Student: The target is hydroxymyristoyl-ACP dehydratase from Bacteroides: MAELFSNFYHITQSENINETDWMVRVMLNPQHPVYAGHFPQQPVVPGVCILQIIKECLEKIHQAPLQYKQIASCKFLSAINPNETPELKFSITTKRSETDTLLVLVEGASSKDICIKLKAQLIDK

The starting binder is a nanobody, numbered sequentially: EVQLVESGGGVVQPGGSLRLSCAASGFRVGSASMYWYRQAAGIERELIASINRLGITKYVDSVKGRFTISRDNSENTMYLQMNSLRAEDTGLYYCARDSWSLSSFDFYDDDDILYWGQGTLVTVSS

Folding the sequences together gives this model.
């Protein structure tokens, strides 16, 4: 499976807390070319890239390709500057729905602040 | 069913300490954002401390440096350690949990709804 935009990030830790709960740490690459098109002194991780990181973390947990079927809510609570706070931590809770889809609850933060709260449904690709 | 039961309140002298407990059932304390509120007589409940799913804590200025929120996943219990207590800390202390969960997969309604405990009384007096 290809990483988001090749070398965008890498997983540094993935811990299964119990059957449904995971804690995942990732390290962003501040040198990624995607930031060259942004204002050079204040790069910001695009929200869609955060959603892609979350999906790829879920694919490793799930052991199969996934796609978002429905995003019930997504709140971007603070911007992430990858030069200042390159490590992200995600608390992930999963549940199988009655139709065998994957329901997920994700809270993510940098070392400074909470960055995202996501409630979504994913399905196998 | 979600239940929250506070304990540990009592009478304490100014400058003293108390540790409040919030025993949870029907969910795991590490899987929810959780809160301590307090209510002095005749005023609205005040949020004083929170801990989210990632373990990030926040405090109102009036308790910062004196109170510490924590949780113990093995006991399924959240705590509030209260040090350097003052008369203005007197009140009913409630624990609460958000309703943002996978058990209700509807949009928009569950971010602002809290589950509450019954409260435990703290009295700071000479």
């Amino acid at each position: 499976m290809a990483e988001l935009f090749s070398n965008f990030y890498h997983i540094t830790q993935s811990e299964n807390i119990n059957e449904t709960d995971w804690m995942v740490r990732v390290m962003l690459n501040p040198q990624h070319p995607v930031y060259a098109g942004h204002f050079p002194q204040q790069p910001v991780v695009p929200g869609v890239c955060i959603l892609q990181i979350i999906k790829e973390c879920l694919e490793k947990i799930h052991q199969a390709p996934l796609q978002y079927k429905q995003i019930a809510s997504c709140k971007f609570l603070s911007a992430i500057n990858p030069n200042e706070t390159p490590e992200l931590k995600f608390s992930i809770t999963t549940k199988r729905s009655e139709t065998d889809t994957l329901l997920v609850l994700v809270e993510g933060a940098s070392s400074k602040d909470i960055c995202i709260k996501l409630k979504a449904q994913l399905i196998d690709k | 069913e979600v239940q929250l039961v506070e304990s540990g309140g009592g009478v304490v002298q100014p400058g003293g300490s108390l540790r409040l407990s919030c025993a949870a059932s029907g969910f795991r304390v590490g899987s929810a954002s959780m809160y301590w509120y307090r209510q002095a007589a005749g005023i609205e409940r005040e949020l004083i401390a929170s801990i989210n799913r990632l373990g990030i804590t926040k405090y109102v200025d009036s308790v910062k440096g004196r109170f510490t929120i924590s949780r113990d996943n093995s006991e399924n219990t959240m705590y509030l350690q209260m040090n350097s207590l003052r008369a203005e800390d007197t009140g009913l202390y409630y624990c609460a949990r958000d309703s943002w969960s996978l058990s209700s997969f509807d949009f928009y309604d569950d971010d602002d709804i809290l589950y509450w405990g019954q409260g435990t009384l703290v009295t700071v007096s000479s």

All structures and outcomes here are computed predictions, with no experimental confirmation.

The first step is L54Q+F105Y. The binder's Leu54, in CDR2, nestles against target Met23, Lys89 to Ser91 and Glu107 to Ala109. Its Phe105, in CDR3, covers target Ala72, Leu103 and Lys119 to Gln121. Does this variant enhance binding?

Tutor: No, predicted binding falls sharply, and the binder cannot be placed reliably. Both substitutions add polarity where hydrophobic side chains sat, so either could be responsible.

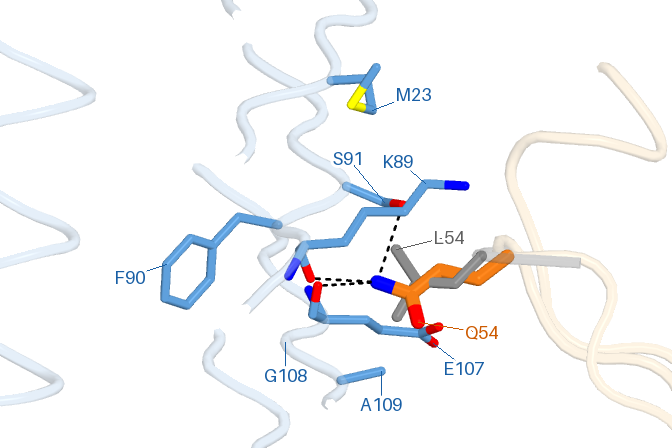
L54Q, with the old side chain gray, the new one orange and target residues, including Met23, Lys89 and Glu107, blue. The close-ups each come from a single predicted structure, whose polar contacts are dashed; the text follows the consensus of the predictions, so the two can differ.

Student: Binder Arg28, in CDR1, grazes target Asn18, while Trp100, in CDR3, lies against target Leu105, Lys117 and Leu118. Does R28T+W100Q+F105Y weaken binding?

Tutor: Yes, greatly, in the prediction, and no trustworthy complex emerges. Losing the aromatic ring at 100 may matter, but F105Y is again a suspect.

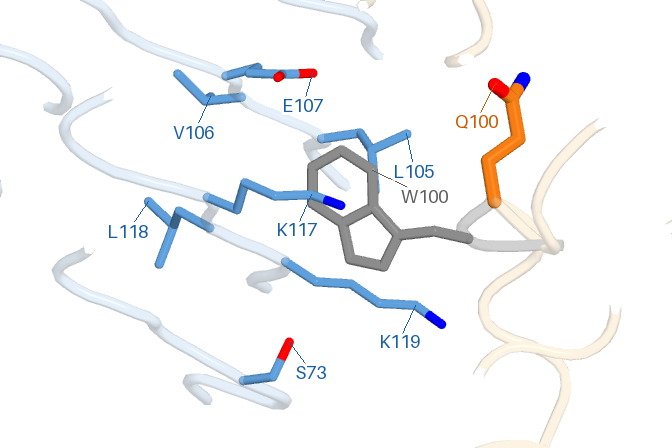
W100Q, overlaid on the earlier pose, near target Leu105, Lys117 and Leu118.

Student: Binder Asp111 forms a salt bridge with target Lys75. Would changing it along with Leu54, in L54Y+D111W, compromise the hold?

Tutor: Yes, the expected hold is far weaker, and the placement uncertain. Tryptophan cannot keep that salt bridge, and tyrosine may be too bulky at 54.

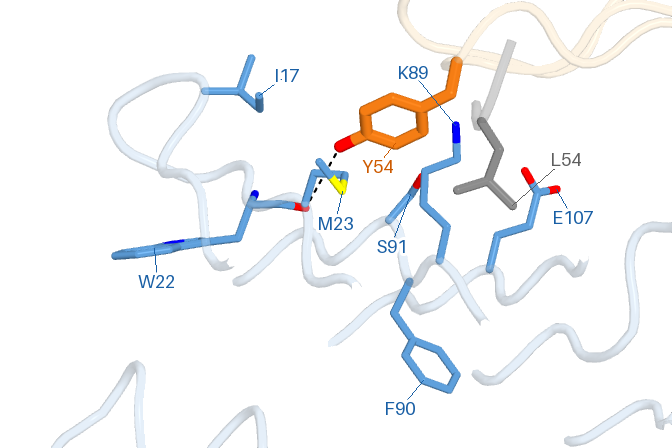
L54Y beside target Met23, Lys89 and Phe90.

Student: L54R+F105A replaces the same two hydrophobic contacts as the first step. Keep or toss?

Tutor: Toss; computed binding is much worse, with no dependable pose. Arginine may sit poorly near target Lys89, and alanine gives up a whole ring's packing.

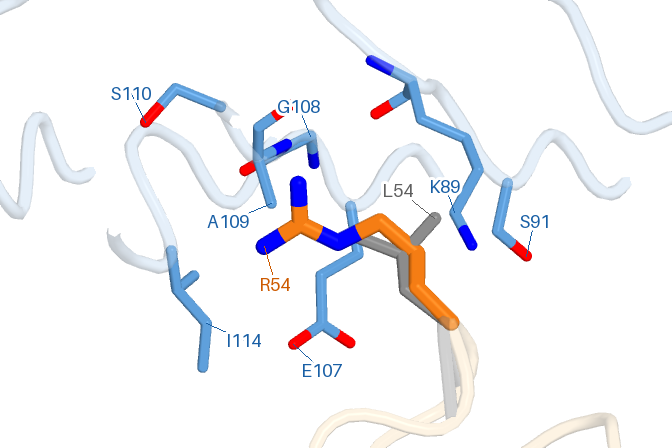
L54R, overlaid on the earlier pose, near target Lys89, Ser91 and Glu107.

Student: R28H+L54V alters the light touch on target Asn18 and shortens the binder's well-packed leucine. What would you anticipate?

Tutor: A predicted improvement, making this the incumbent, our best so far. His28 settles against target Asn18. Val54 keeps the backbone hydrogen bond to target Lys89 and contacts Lys89, Ser91 and Ala109. A compact hydrophobic residue may fit more comfortably, though either substitution could supply the gain.

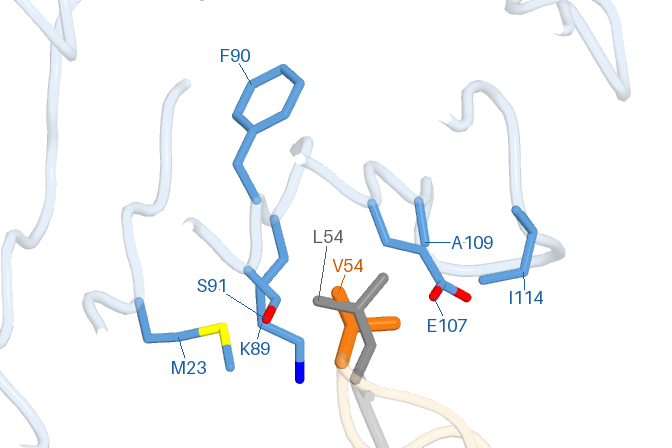
L54V among target Lys89, Ser91 and Ala109.

Student: H28R+G30Y+W100F restores the arginine by target Asn18, enlarges a glycine that skims target Ser91, and shrinks the ring on target Leu105. Does it reduce affinity?

Tutor: No, it raises predicted affinity, and all three join Val54 in the incumbent. Arg28 keeps the Asn18 contact and adds a salt bridge to target Glu19. Tyr30 rests on target Ile17 and Met23, and Phe100 on target Leu105, Lys117 and Lys119. Framework Asn73 gains a hydrogen bond to the Ile17 backbone, while binder Ser31 loses one to target Asp21. The broader CDR1 footprint plausibly helps, but its share cannot be separated.

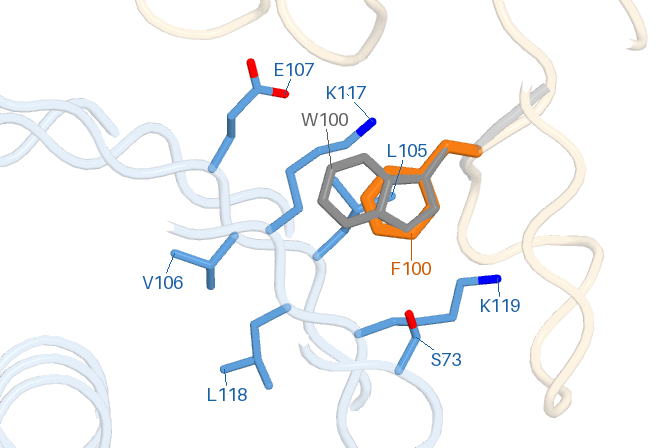
W100F against target Leu105, Lys117 and Lys119.

Student: Binder Leu102 spans target Thr93 to Lys95 and Leu103 to Leu105. Does Y30D+L102F, which also replaces that new tyrosine, enhance binding?

Tutor: No, modelled binding drops steeply. Phe102 reaches the same residues, but Asp30 scarcely meets target Ile17, and binder Arg28 loses its contacts. That suggests a loosened CDR1, without clearing Phe102.

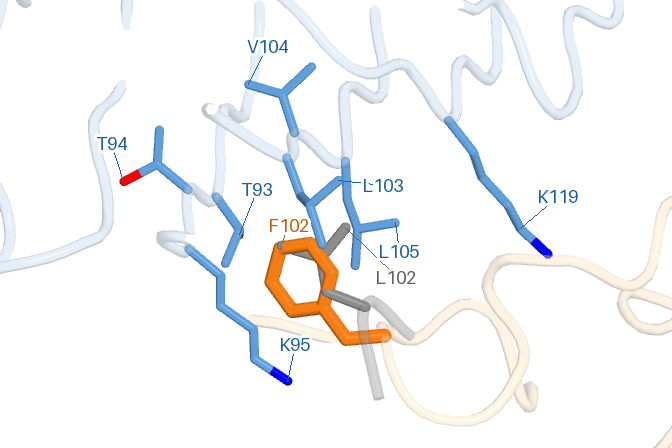
L102F beside target Thr93, Lys95 and Leu103.

Student: Binder Ser104 makes a backbone hydrogen bond to target Lys119, and binder Tyr108 has no stable contact. Does S104N+Y108P weaken binding?

Tutor: No, it strengthens predicted binding, so both enter the incumbent. Asn104 only brushes Lys119 and Pro108 has no lasting partner, so contacts don't explain the gain. Proline might stiffen CDR3 in a useful shape.

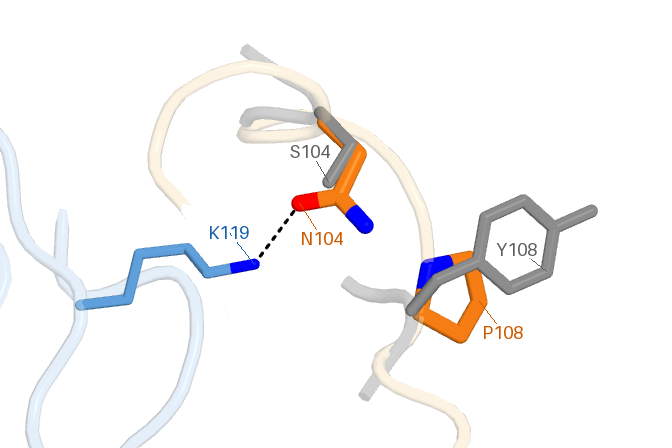
S104N+Y108P with target Lys119.

Student: Binder Ile56 lightly touches target Ala109 and Ile114. Would I56V+L102I, which also reshapes the leucine spanning two target strands, compromise the hold?

Tutor: Yes, severely, by the prediction. Ile102 retains only target Thr93, Lys95 and Leu103, while binder Val56 and Arg28 lose their contacts. Position 102 may need leucine's particular shape, since hydrophobic alternatives appear in two losing variants, though neither comes alone.

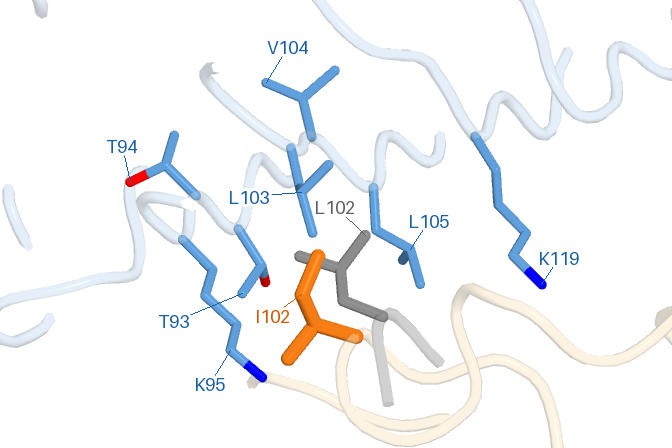
L102I near target Thr93, Lys95 and Leu103.

Student: Binder Ser31 sits against target Thr93. Binder Arg53 lies on target Leu105 and pairs with Glu107, though near the like-charged Lys117. S31Q+R53Y: keep or toss?

Tutor: Toss; expected binding is far worse. Tyr53 hydrogen-bonds to the target backbone at Ser91, Leu105 and Glu107, but the binder shifts, Gln31 finds no partner and other CDR1 contacts go. The new bonds apparently cannot repay the lost salt bridges and packing.

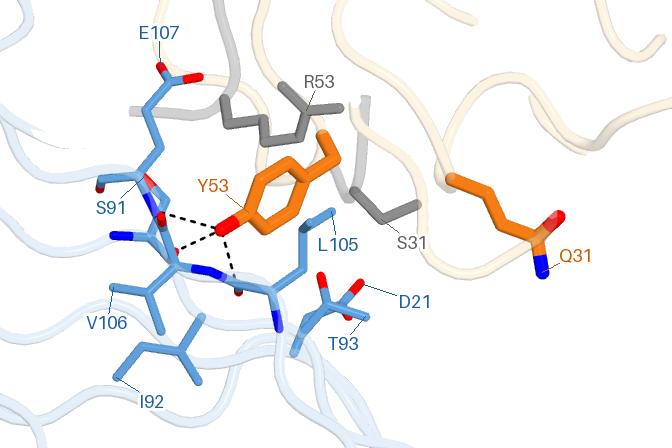
S31Q+R53Y near target Ser91, Thr93, Leu105 and Glu107.

Student: In the incumbent, Val54 meets target Lys89 and Ser91, Phe100 covers target Leu105, Lys117 and Lys119, and Asn104 grazes that last lysine. What would you anticipate from V54N+F100V+N104E?

Tutor: A large predicted decline, with no credible docking to inspect. Polarity at 54 and a missing ring at 100 echo earlier losses, although the new charge could also contribute.

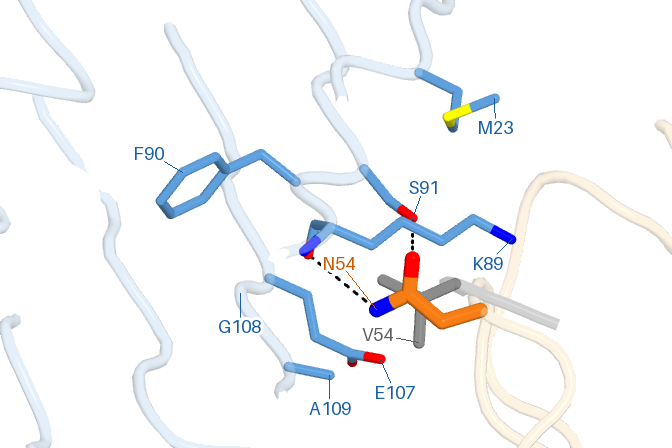
V54N beside target Lys89, Phe90 and Ser91.

Student: Binder Tyr30 now covers target Ile17, Asp21 and Met23. Does Y30G+V54L+F100W, restoring three starting residues, reduce affinity?

Tutor: Yes, computed affinity falls a long way. Leu54 and Trp100 recover their wider contacts, but Gly30 holds nothing, and the bonds to target Glu19 and Ile17 disappear. Bulk at 54 and 100 seems a poor exchange for the grip around Tyr30.

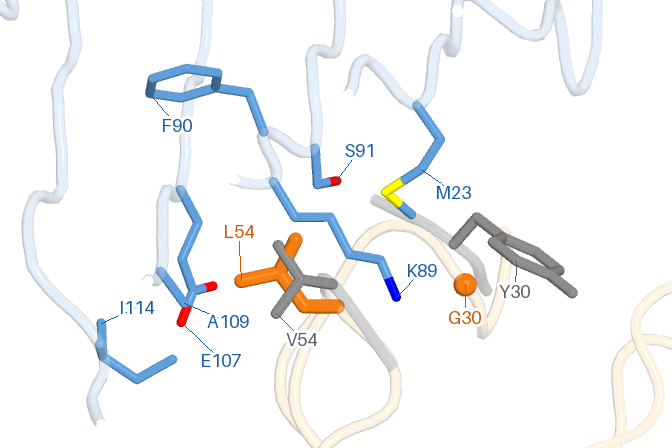
Y30G+V54L with target Met23, Lys89 and Ser91.

Student: Binder Arg28 engages target Asn18 and Glu19, and Phe105 still covers the patch around target Ala72. Does R28L+F105W enhance binding?

Tutor: No, predicted binding is greatly reduced. Leu28 keeps Asn18 but cannot form the salt bridge, and Trp105 reaches no additional residues. The lost charge or the larger ring could be the cost.

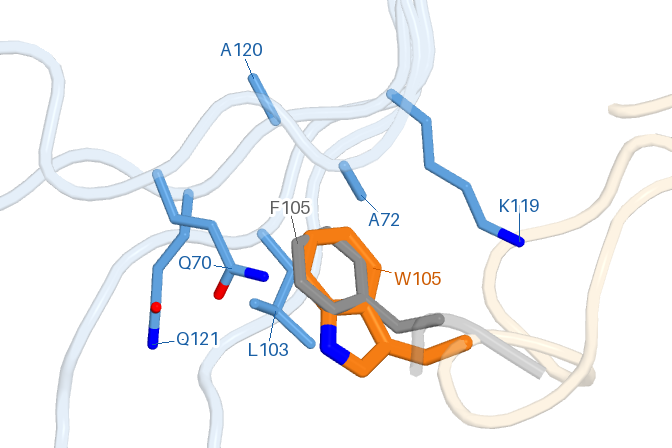
F105W against target Ala72, Leu103 and Gln121.

Student: Binder Asn52 only skims target Glu107 and Ile114, as binder Asp98 does target Lys117. Does N52D+D98G weaken binding?

Tutor: Yes, modelled binding is far weaker. The binder adopts a different pose, with neither new residue in steady contact. Aspartate may be repelled by Glu107, or glycine may slacken CDR3, so lightly touching positions can still matter.

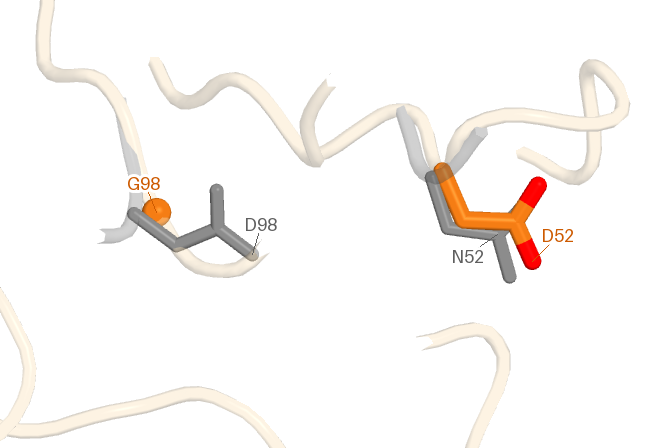
N52D+D98G, with the old binder overlaid on the new pose and no target residue close enough to draw.

Student: Would R28K+S31R, changing the binder's partners for target Asn18, Glu19 and Thr93, compromise the hold?

Tutor: Yes, the predicted hold is much poorer. Neither new residue settles on the target, and binder Asn73 lets go of target Ile17. Positive charge alone may not suffice at 28, or Arg31 may crowd the loop.

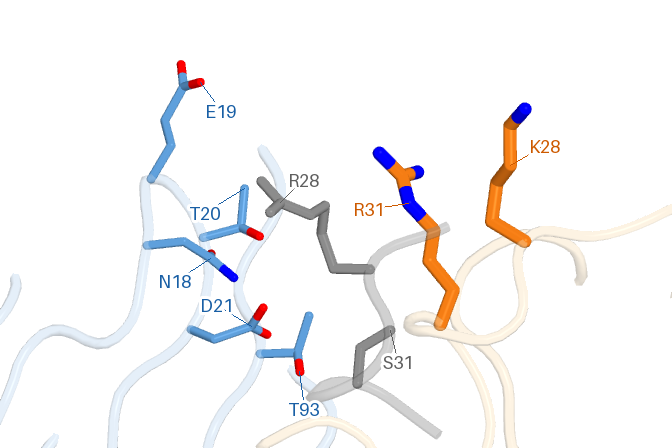
R28K+S31R near target Asn18, Glu19 and Thr93.

Student: Y30K+F105Y alters the binder's rings over target Met23 and Ala72. Keep or toss?

Tutor: Toss; computed binding worsens greatly, leaving no reliable arrangement. Lysine probably cannot replace tyrosine's flat packing surface. Every variant carrying F105Y fares badly too, but none isolates it.

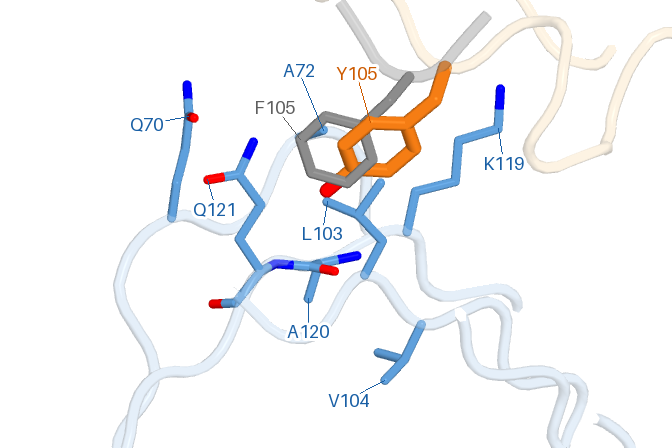
F105Y beside target Ala72, Leu103 and Lys119.

Student: Binder Ser33 just reaches target Glu107. What would you anticipate from S33G+F105L, which also removes the ring over target Ala72?

Tutor: A steep predicted decline. The binder shifts, neither new residue makes lasting contact, and binder Ser31 and Leu102 slip off target Thr93. Leucine may be too small for the ring's patch, or glycine may loosen CDR1.

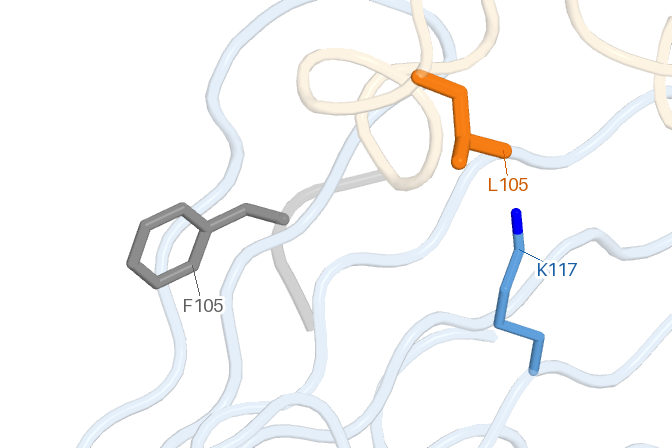
F105L, with the old binder overlaid on the new pose, and target Lys117.

Student: Which design comes out best?

Tutor: The incumbent, carrying G30Y+L54V+W100F+S104N+Y108P, with Arg28 restored. It has a confidently modelled interface and far better predicted binding than the start: EVQLVESGGGVVQPGGSLRLSCAASGFRVYSASMYWYRQAAGIERELIASINRVGITKYVDSVKGRFTISRDNSENTMYLQMNSLRAEDTGLYYCARDSFSLSNFDFPDDDDILYWGQGTLVTVSS

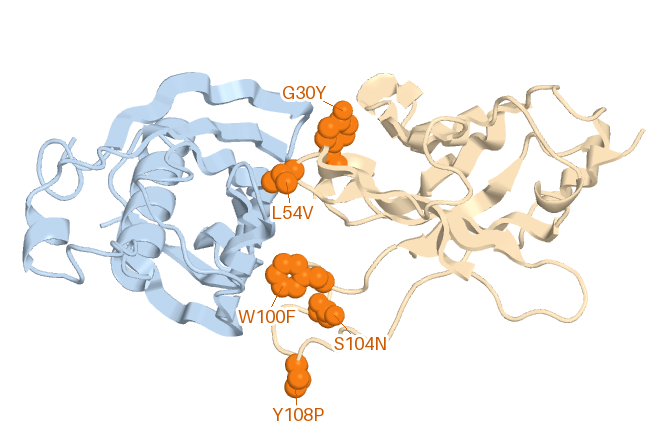
The final complex, with the target pale blue, the binder pale orange and side chains that differ from the start as orange spheres.

Student: What does this target want from a binder?

Tutor: The predictions favor closely fitted hydrophobic side chains across its strands. On the binder, that means compact Val54 by target Lys89 and Ser91, Phe100 on target Leu105, Leu102 across target Thr93 and Leu103, Phe105 over target Ala72, and aromatic Tyr30 on target Ile17 and Met23.

Around these, they favor complementary charges: binder Arg28, Arg53, Asp109 and Asp111 pair with target Glu19, Glu107, Lys119 and Lys75, respectively. Binder Asn73 and Ser101 add hydrogen bonds, and Asn104 with Pro108 helps for reasons that remain unclear.

They disfavor polar or charged replacements at the hydrophobic positions, reshaping Leu102 or Phe105, giving up salt bridges and adding glycines to the loops. Because the substitutions always come in groups, each single-position preference remains an inference.